Mutating an antibody Fv against a Paenibacillus stress protein

The target was a stress protein from Paenibacillus, or possibly one domain of it. All structures and binding outcomes here came from a prediction model, and none was measured in an assay.

Target sequence: MYEHLVLLKVKDSFTAEQREETVKKALAFKEEVPGILGISAGVIETENPQHKQGFALALRLTFEDKQACLHYDAHPAHQAFLKEVGPYIEEIIIADYPF

Starting Fv, heavy chain (HC) and light chain (LC): VH: QVQLPESGPRLVKPSETLSLTCSVSGESSGEDVFTDTWIRQHPGKGLEWIGNIYKDGSAFYSPSLKTRLTISIDTSKNQFYLRLNSATAADTAVYYCAREMLEQIEYFGYVPIGFVWGQGTTVTVSS VL: DIVMTQSPLSLPVTPGEPASISCRSSQSLVFFGRFNLLDWYLQKPGQSPQLLIYLASNRFSGVPDRFSGSGSGTYFTLKISRVEAEDVGVYYCMQDLQVYLTFGQGTKVEIK

Predicted structure:
């Protein structure tokens, strides 16, 4: 199995409503993209600023294997998502690992 | 190299549907990431993006044309299509099909790296 | 909609001299905090547009090194270090940040 973790730091202009909508669109990947075994996404609620480091959204996708993760990356649903969210992203952290 | 010849009637009567086909050839693999796009240019004017379509059939339209415009794709034929209903003289233009290539940049996903353009076809809307 | 504004709209040039075209966007074109989604295209007389610069500063393959792009956020510049007769045509900037793309009005470059 293959884990794909994403943390997003977003502009202040990306409203709470837009953040919630982004989470919903990310969760929809489970239905749209083959090879996703599990998904979670949310608005980060970490209280300590030193731990949060200004990151606002988190995504976790579990794939069948690395190849499924690569196919997700290129998938039209993911590309449309990136087009919509990318203008508001200031920083991104990605962690990919097999397990 | 990708080629994108446009085809369809060059003369359209007012109120009829403007229909064009873009035939795409020279694609090297099914793993390329792209969007297929229609762009037009009115006589003596600049470029106007009309709309695009993804491989999965998801299409996006210019707000000014959205109510009259349909873009569709047939991946088995490597073709995508433009249909613009209720044509008027204001729709007279050179119509380009184009492919926007996307490149994976490390772990950030895909970013656009520009369009490859067809030769364009002139469509005239008149009585 | 992101409005793209080019200046100048007409640029008479003398071969061998430098030329500069500016493009302003009504909002930032930064994507993922680092990519400026701004292209420059040249449409030579009677031809389709052709890509010169992508991501604000990357020269497309085969484009002469006398062409350079710079800028970030809302202000971008295309420079030609020494204009040649073959460089005549209409130059367009284009934003690729939104789902629906918009072009500048075009800058007509011609020999004076």

Numbering runs sequentially along each chain, without an antibody scheme, and residues with no HC or LC label belong to the target.

The starting design lay along a mostly helical stretch from D73 to P87 and the strand beyond it. HC Y54 and HC D56 of CDR-H2 rested on P76. In CDR-H3, HC Q104 hydrogen-bonded to D73, HC Y110 lay against D73, A74 and Q79, and HC Y107 and HC F108 reached I94 and I92, respectively. In CDR-L1, LC F31 and LC F32 covered L82 and G86, while LC F32 and LC G33 made backbone-to-backbone hydrogen bonds with G86 and I89. From CDR-L3, LC D96 formed a salt bridge and a backbone hydrogen bond with K83, and LC L97 sat on P87.

1. HC K55W with LC G33N gave a predicted loss. The CDR-H2 lysine had made no stable contact, whereas the tryptophan lay across A74, H75 and P76. LC N33 kept the backbone bond to I89 and added contact with E90. However, HC Y110 came off Q79, so the new contacts may have come at the cost of the existing fit.

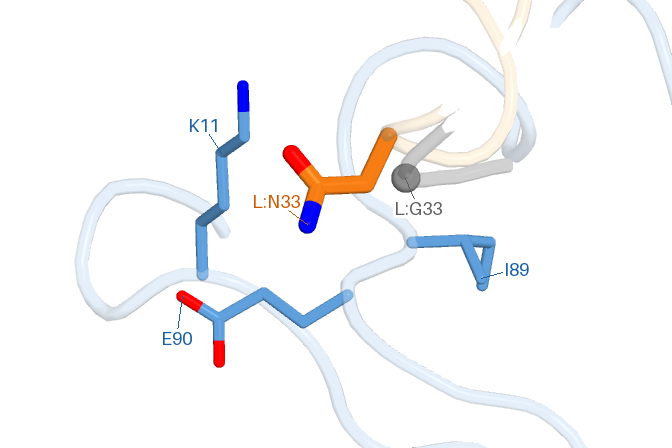
LC G33N beside K11, I89 and E90, with the old side chain gray, the new one orange and target residues blue. Only one of the repeated predictions is pictured each time, with dashes for its possible hydrogen bonds; some don't hold up in repeat predictions, and the text doesn't count them.

2. LC F32I with LC Q98E left predicted binding essentially unchanged. The smaller isoleucine kept the backbone bond to G86 and the contact with I89, but gave up the ring's packing against L82 and G86. LC E98 only grazed K83, as the glutamine had. The aromatic ring seemed dispensable, but the starting design was retained.

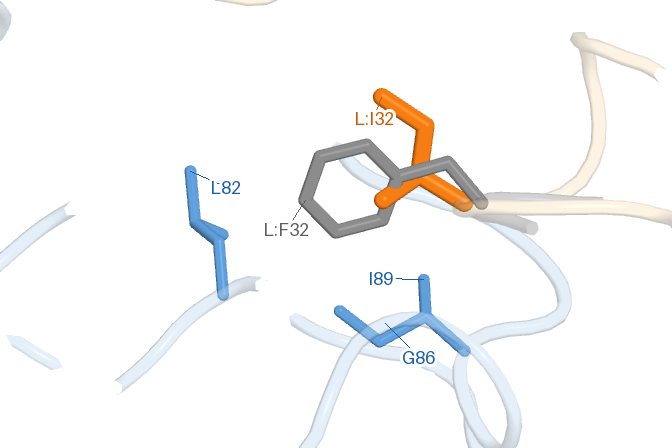
LC F32I with L82, G86 and I89.

3. HC D56F with LC Q98R was predicted to be severely damaging. The model could not place this mutant reliably, so its contacts were unknown. HC D56 had rested on P76, where a phenyl ring might be too bulky, and an arginine at LC 98 could repel nearby K83. Either could have been responsible.

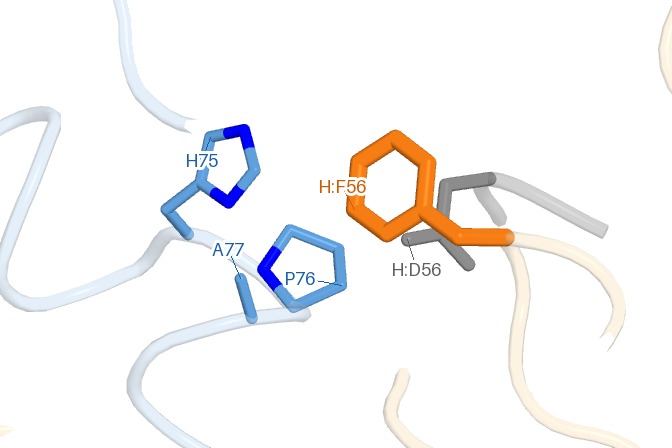
HC D56F near H75, P76 and A77.

4. LC F32I with LC V99N produced a predicted gain. LC I32 behaved as it had in mutant 2. In CDR-L3, the valine had only brushed K83, while the asparagine lightly touched A80, K83 and E84. A small polar amide plausibly suits this charged helix face better than valine. The comparison with mutant 2 pointed toward LC V99N, though it was never tested alone. Both mutations were carried forward.

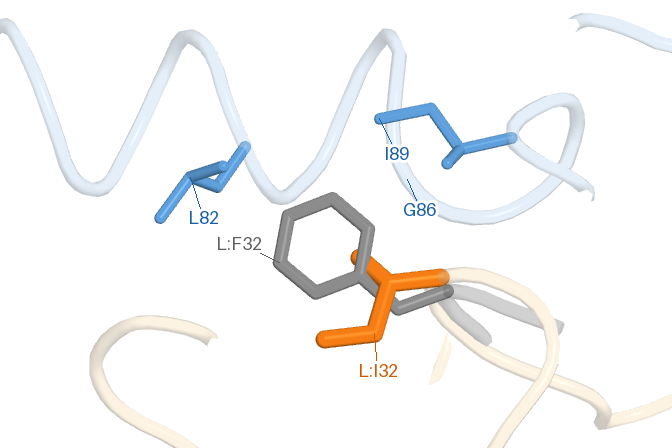
LC F32I shown against L82, G86 and I89.

5. With HC Q104K and HC P112A, the modelled interface deteriorated sharply relative to the best design so far. The glutamine's hydrogen bond to D73 disappeared, and the lysine merely skimmed L70, forming no salt bridge with the aspartate. HC 112 made no lasting contact as either residue, but removing a proline could have loosened CDR-H3.

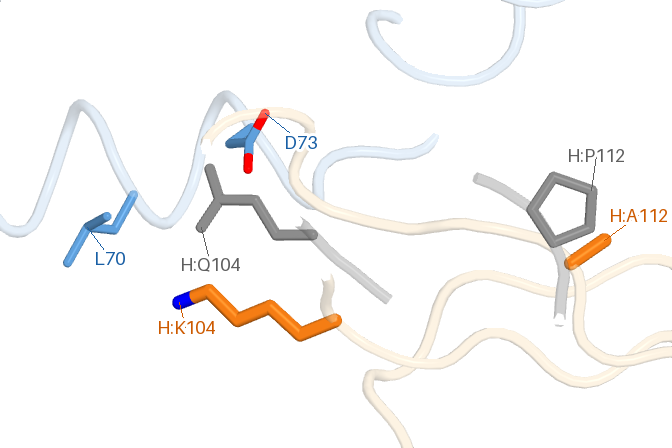
HC Q104K and HC P112A, with L70 and D73.

6. LC F31Y with LC N99Y made a much poorer predicted binder. LC Y31 stayed on G86 and P87 but lost L82, perhaps because its hydroxyl fitted badly in that nonpolar patch. LC Y99 lost the asparagine's light contacts with the helix. Farther away, HC V33 of CDR-H1 left A74, which it had been touching, and HC Y54 left P76, suggesting that the whole Fv had shifted.

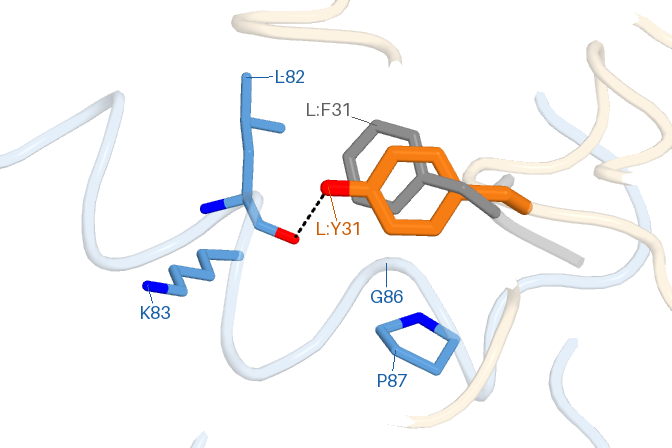
LC F31Y among L82, K83, G86 and P87.

7. LC F60A with LC Q98E was predicted to be advantageous. LC E98 now made a backbone-mediated hydrogen bond with K83, and its negative charge should also suit that lysine. HC F108 gained L82 and I94, and the backbone of HC G109 bonded to D73, although HC V33 lost A74. LC 60, in CDR-L2, had no stable contact before or after. Since LC Q98E had brought no evident benefit in mutant 2, the credit could not be assigned. Both mutations were kept.

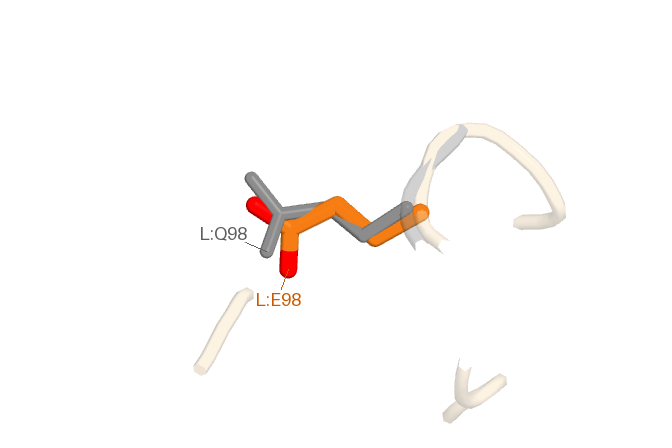
LC Q98E, with no target residue close enough to be drawn.

8. A large predicted loss followed LC G33D with LC L97Y, and no dependable pose emerged. LC G33 had bonded to the backbone of I89, and an aspartate there would bring negative charge close to E90. Meanwhile, the leucine that covered P87 became a bulkier, more polar ring. Repulsion and crowding were both plausible causes.

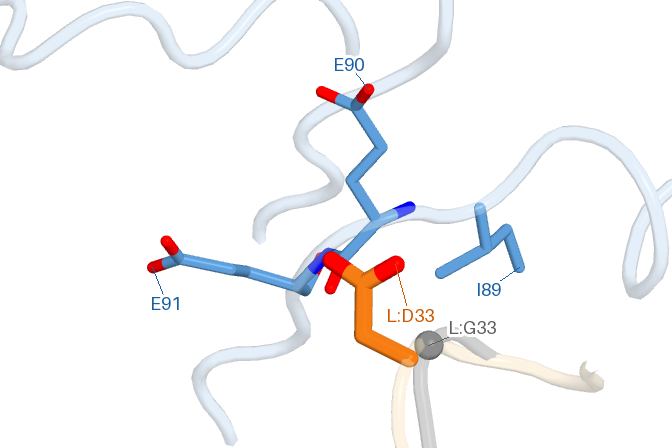
LC G33D laid onto the earlier design's pose, near I89, E90 and E91.

9. HC G109R with LC L97D was also predicted to be highly damaging, leaving the binding position uncertain. The glycine had brought its backbone close enough to bond with D73, which may leave little room for arginine. Aspartate at LC 97 would be a poor substitute for leucine against the nonpolar ring of P87.

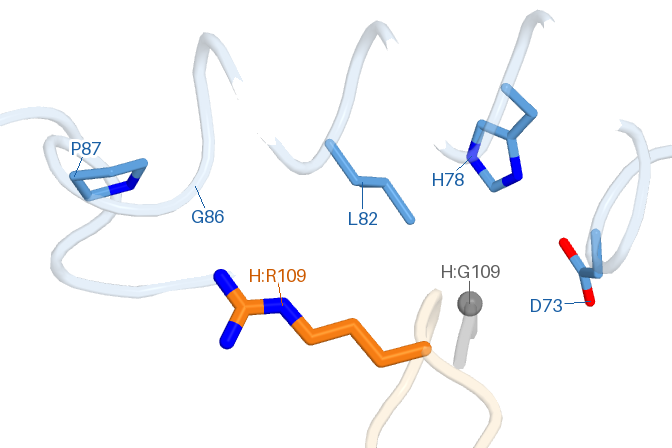
HC G109R with D73, H78, L82, G86 and P87.

10. The modelled interface deteriorated badly with HC L102I and HC Y110F. HC 102 lost its faint contact with Q79. HC F110 left the tyrosine's place on D73 and A74, instead packing against Q79 and making a backbone hydrogen bond with it. HC Y54 lost P76 and Q79, and HC D56 lost P76. Removing the hydroxyl may have let the ring move and unseated CDR-H2.

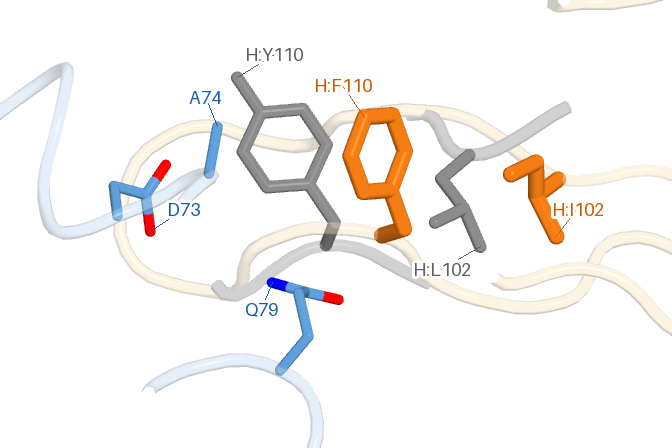
HC Y110F and HC L102I, with D73, A74 and Q79.

11. HC Y110R with LC G33E gave a far poorer predicted binder, for which the model found no trustworthy arrangement. Arginine might seem a natural partner for D73, but it would replace a flat ring that also covered A74. The glutamate again put an acid near E90, so either mutation could have done harm.

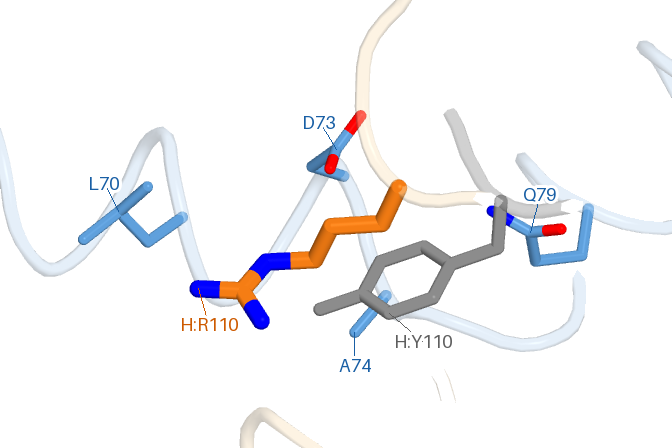
HC Y110R near L70, D73, A74 and Q79.

12. HC Y110F with LC D96E brought a steep predicted loss. The phenylalanine again moved to Q79, and the same CDR-H2 contacts vanished as in mutant 10, which implicated their shared mutation. LC E96 lost both the salt bridge and the hydrogen bond to K83 despite keeping the charge, so side-chain length may matter there. New packing of LC I32 against L82 and G86 did not compensate.

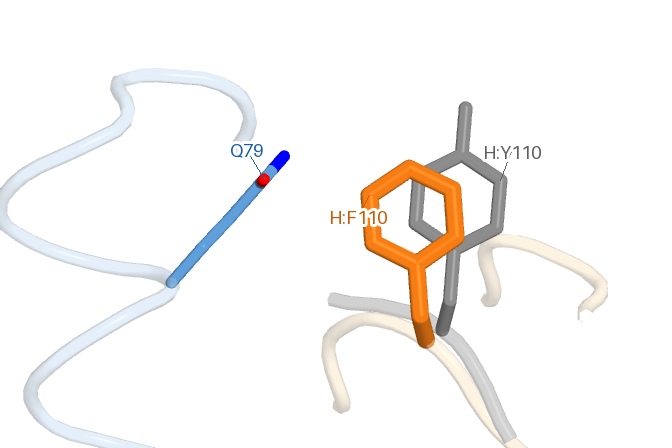
HC Y110F beside Q79, with the old binder laid onto the new pose.

13. HC Y110V with LC V30L was predicted to be strongly damaging. The valine still touched D73 and A74, and LC 30 grazed G86 and P87 as before. HC V33 regained A74, but HC F108 lost L82, HC G109 lost its bond to D73, and LC I32 lost a contact it had acquired with I92. Taken with the other replacements, this suggested that tyrosine at HC 110 helped position the surrounding loops.

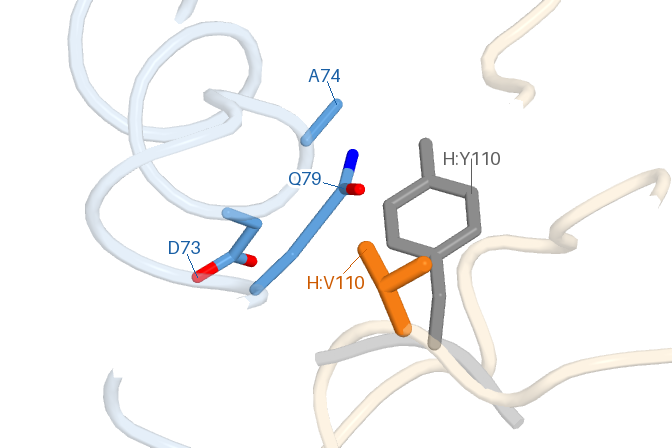
HC Y110V with D73, A74 and Q79.

14. With HC G30S and HC S58L, the modelled interface improved. Neither original residue had held a stable contact, nor did HC S30 in CDR-H1. HC L58 in CDR-H2 lightly touched P76 and A80, a nonpolar surface suited to leucine. HC V33 returned to A74, while HC F108 left L82. These modest changes did not clearly explain the gain. Both mutations joined the best design so far.

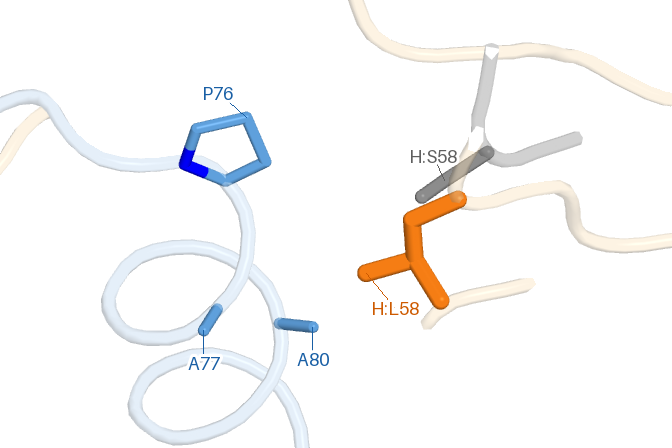
HC S58L near P76, A77 and A80.

15. LC I32F with LC L97V ended in a large predicted loss. The restored phenylalanine kept the G86 backbone bond and I89, and regained packing on L82 and G86, but lost I92. LC F31 picked up K83, and LC V97 still touched P87. The contacts explained little, though the shorter valine may have covered the proline less well.

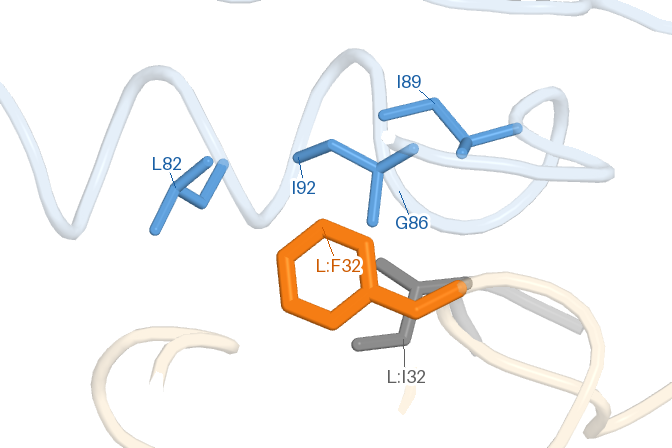
LC I32F with L82, G86, I89 and I92.

The best design overall was mutant 14, a far better predicted binder than the start, with a confidently modelled interface. It carried HC G30S and HC S58L, together with LC F32I, LC F60A, LC Q98E and LC V99N.

Final sequences: VH: QVQLPESGPRLVKPSETLSLTCSVSGESSSEDVFTDTWIRQHPGKGLEWIGNIYKDGLAFYSPSLKTRLTISIDTSKNQFYLRLNSATAADTAVYYCAREMLEQIEYFGYVPIGFVWGQGTTVTVSS VL: DIVMTQSPLSLPVTPGEPASISCRSSQSLVFIGRFNLLDWYLQKPGQSPQLLIYLASNRASGVPDRFSGSGSGTYFTLKISRVEAEDVGVYYCMQDLENYLTFGQGTKVEIK

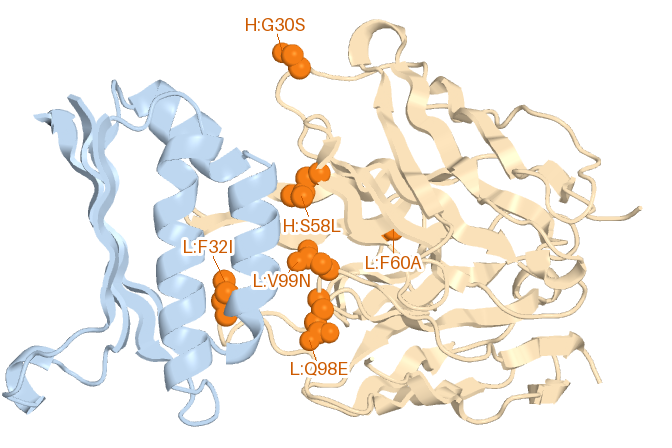
The whole final complex, with the target pale blue, the binder pale orange and side chains that differ from the start as orange spheres.

The mutations all came in pairs, so preferences at single positions remain inferences. Around D73 and A74, the predictions favor tyrosine at HC 110, glycine at HC 109 and glutamine at HC 104. Beside them, HC Y54 and HC D56 should stay on P76, with HC F60 on A80 and room for a leucine at HC 58. K83 is best met by acidic and small polar residues: LC D96, LC E98 and LC N99. The nonpolar surface calls for LC F31 on L82 and G86, LC L97 on P87, LC I32 on I89 and I92, and HC F108 on I92 and I94. The backbone bonds from LC 32 and LC 33 to G86 and I89 should be preserved, preferably with glycine at LC 33.

The predictions argue against replacing HC Y110 or LC L97, putting acids near E90 or arginine near K83, and adding large aromatics at HC 55, HC 56 or LC 99. Even conservative swaps such as HC Y110F, LC F31Y and LC D96E appeared only in much poorer predicted binders.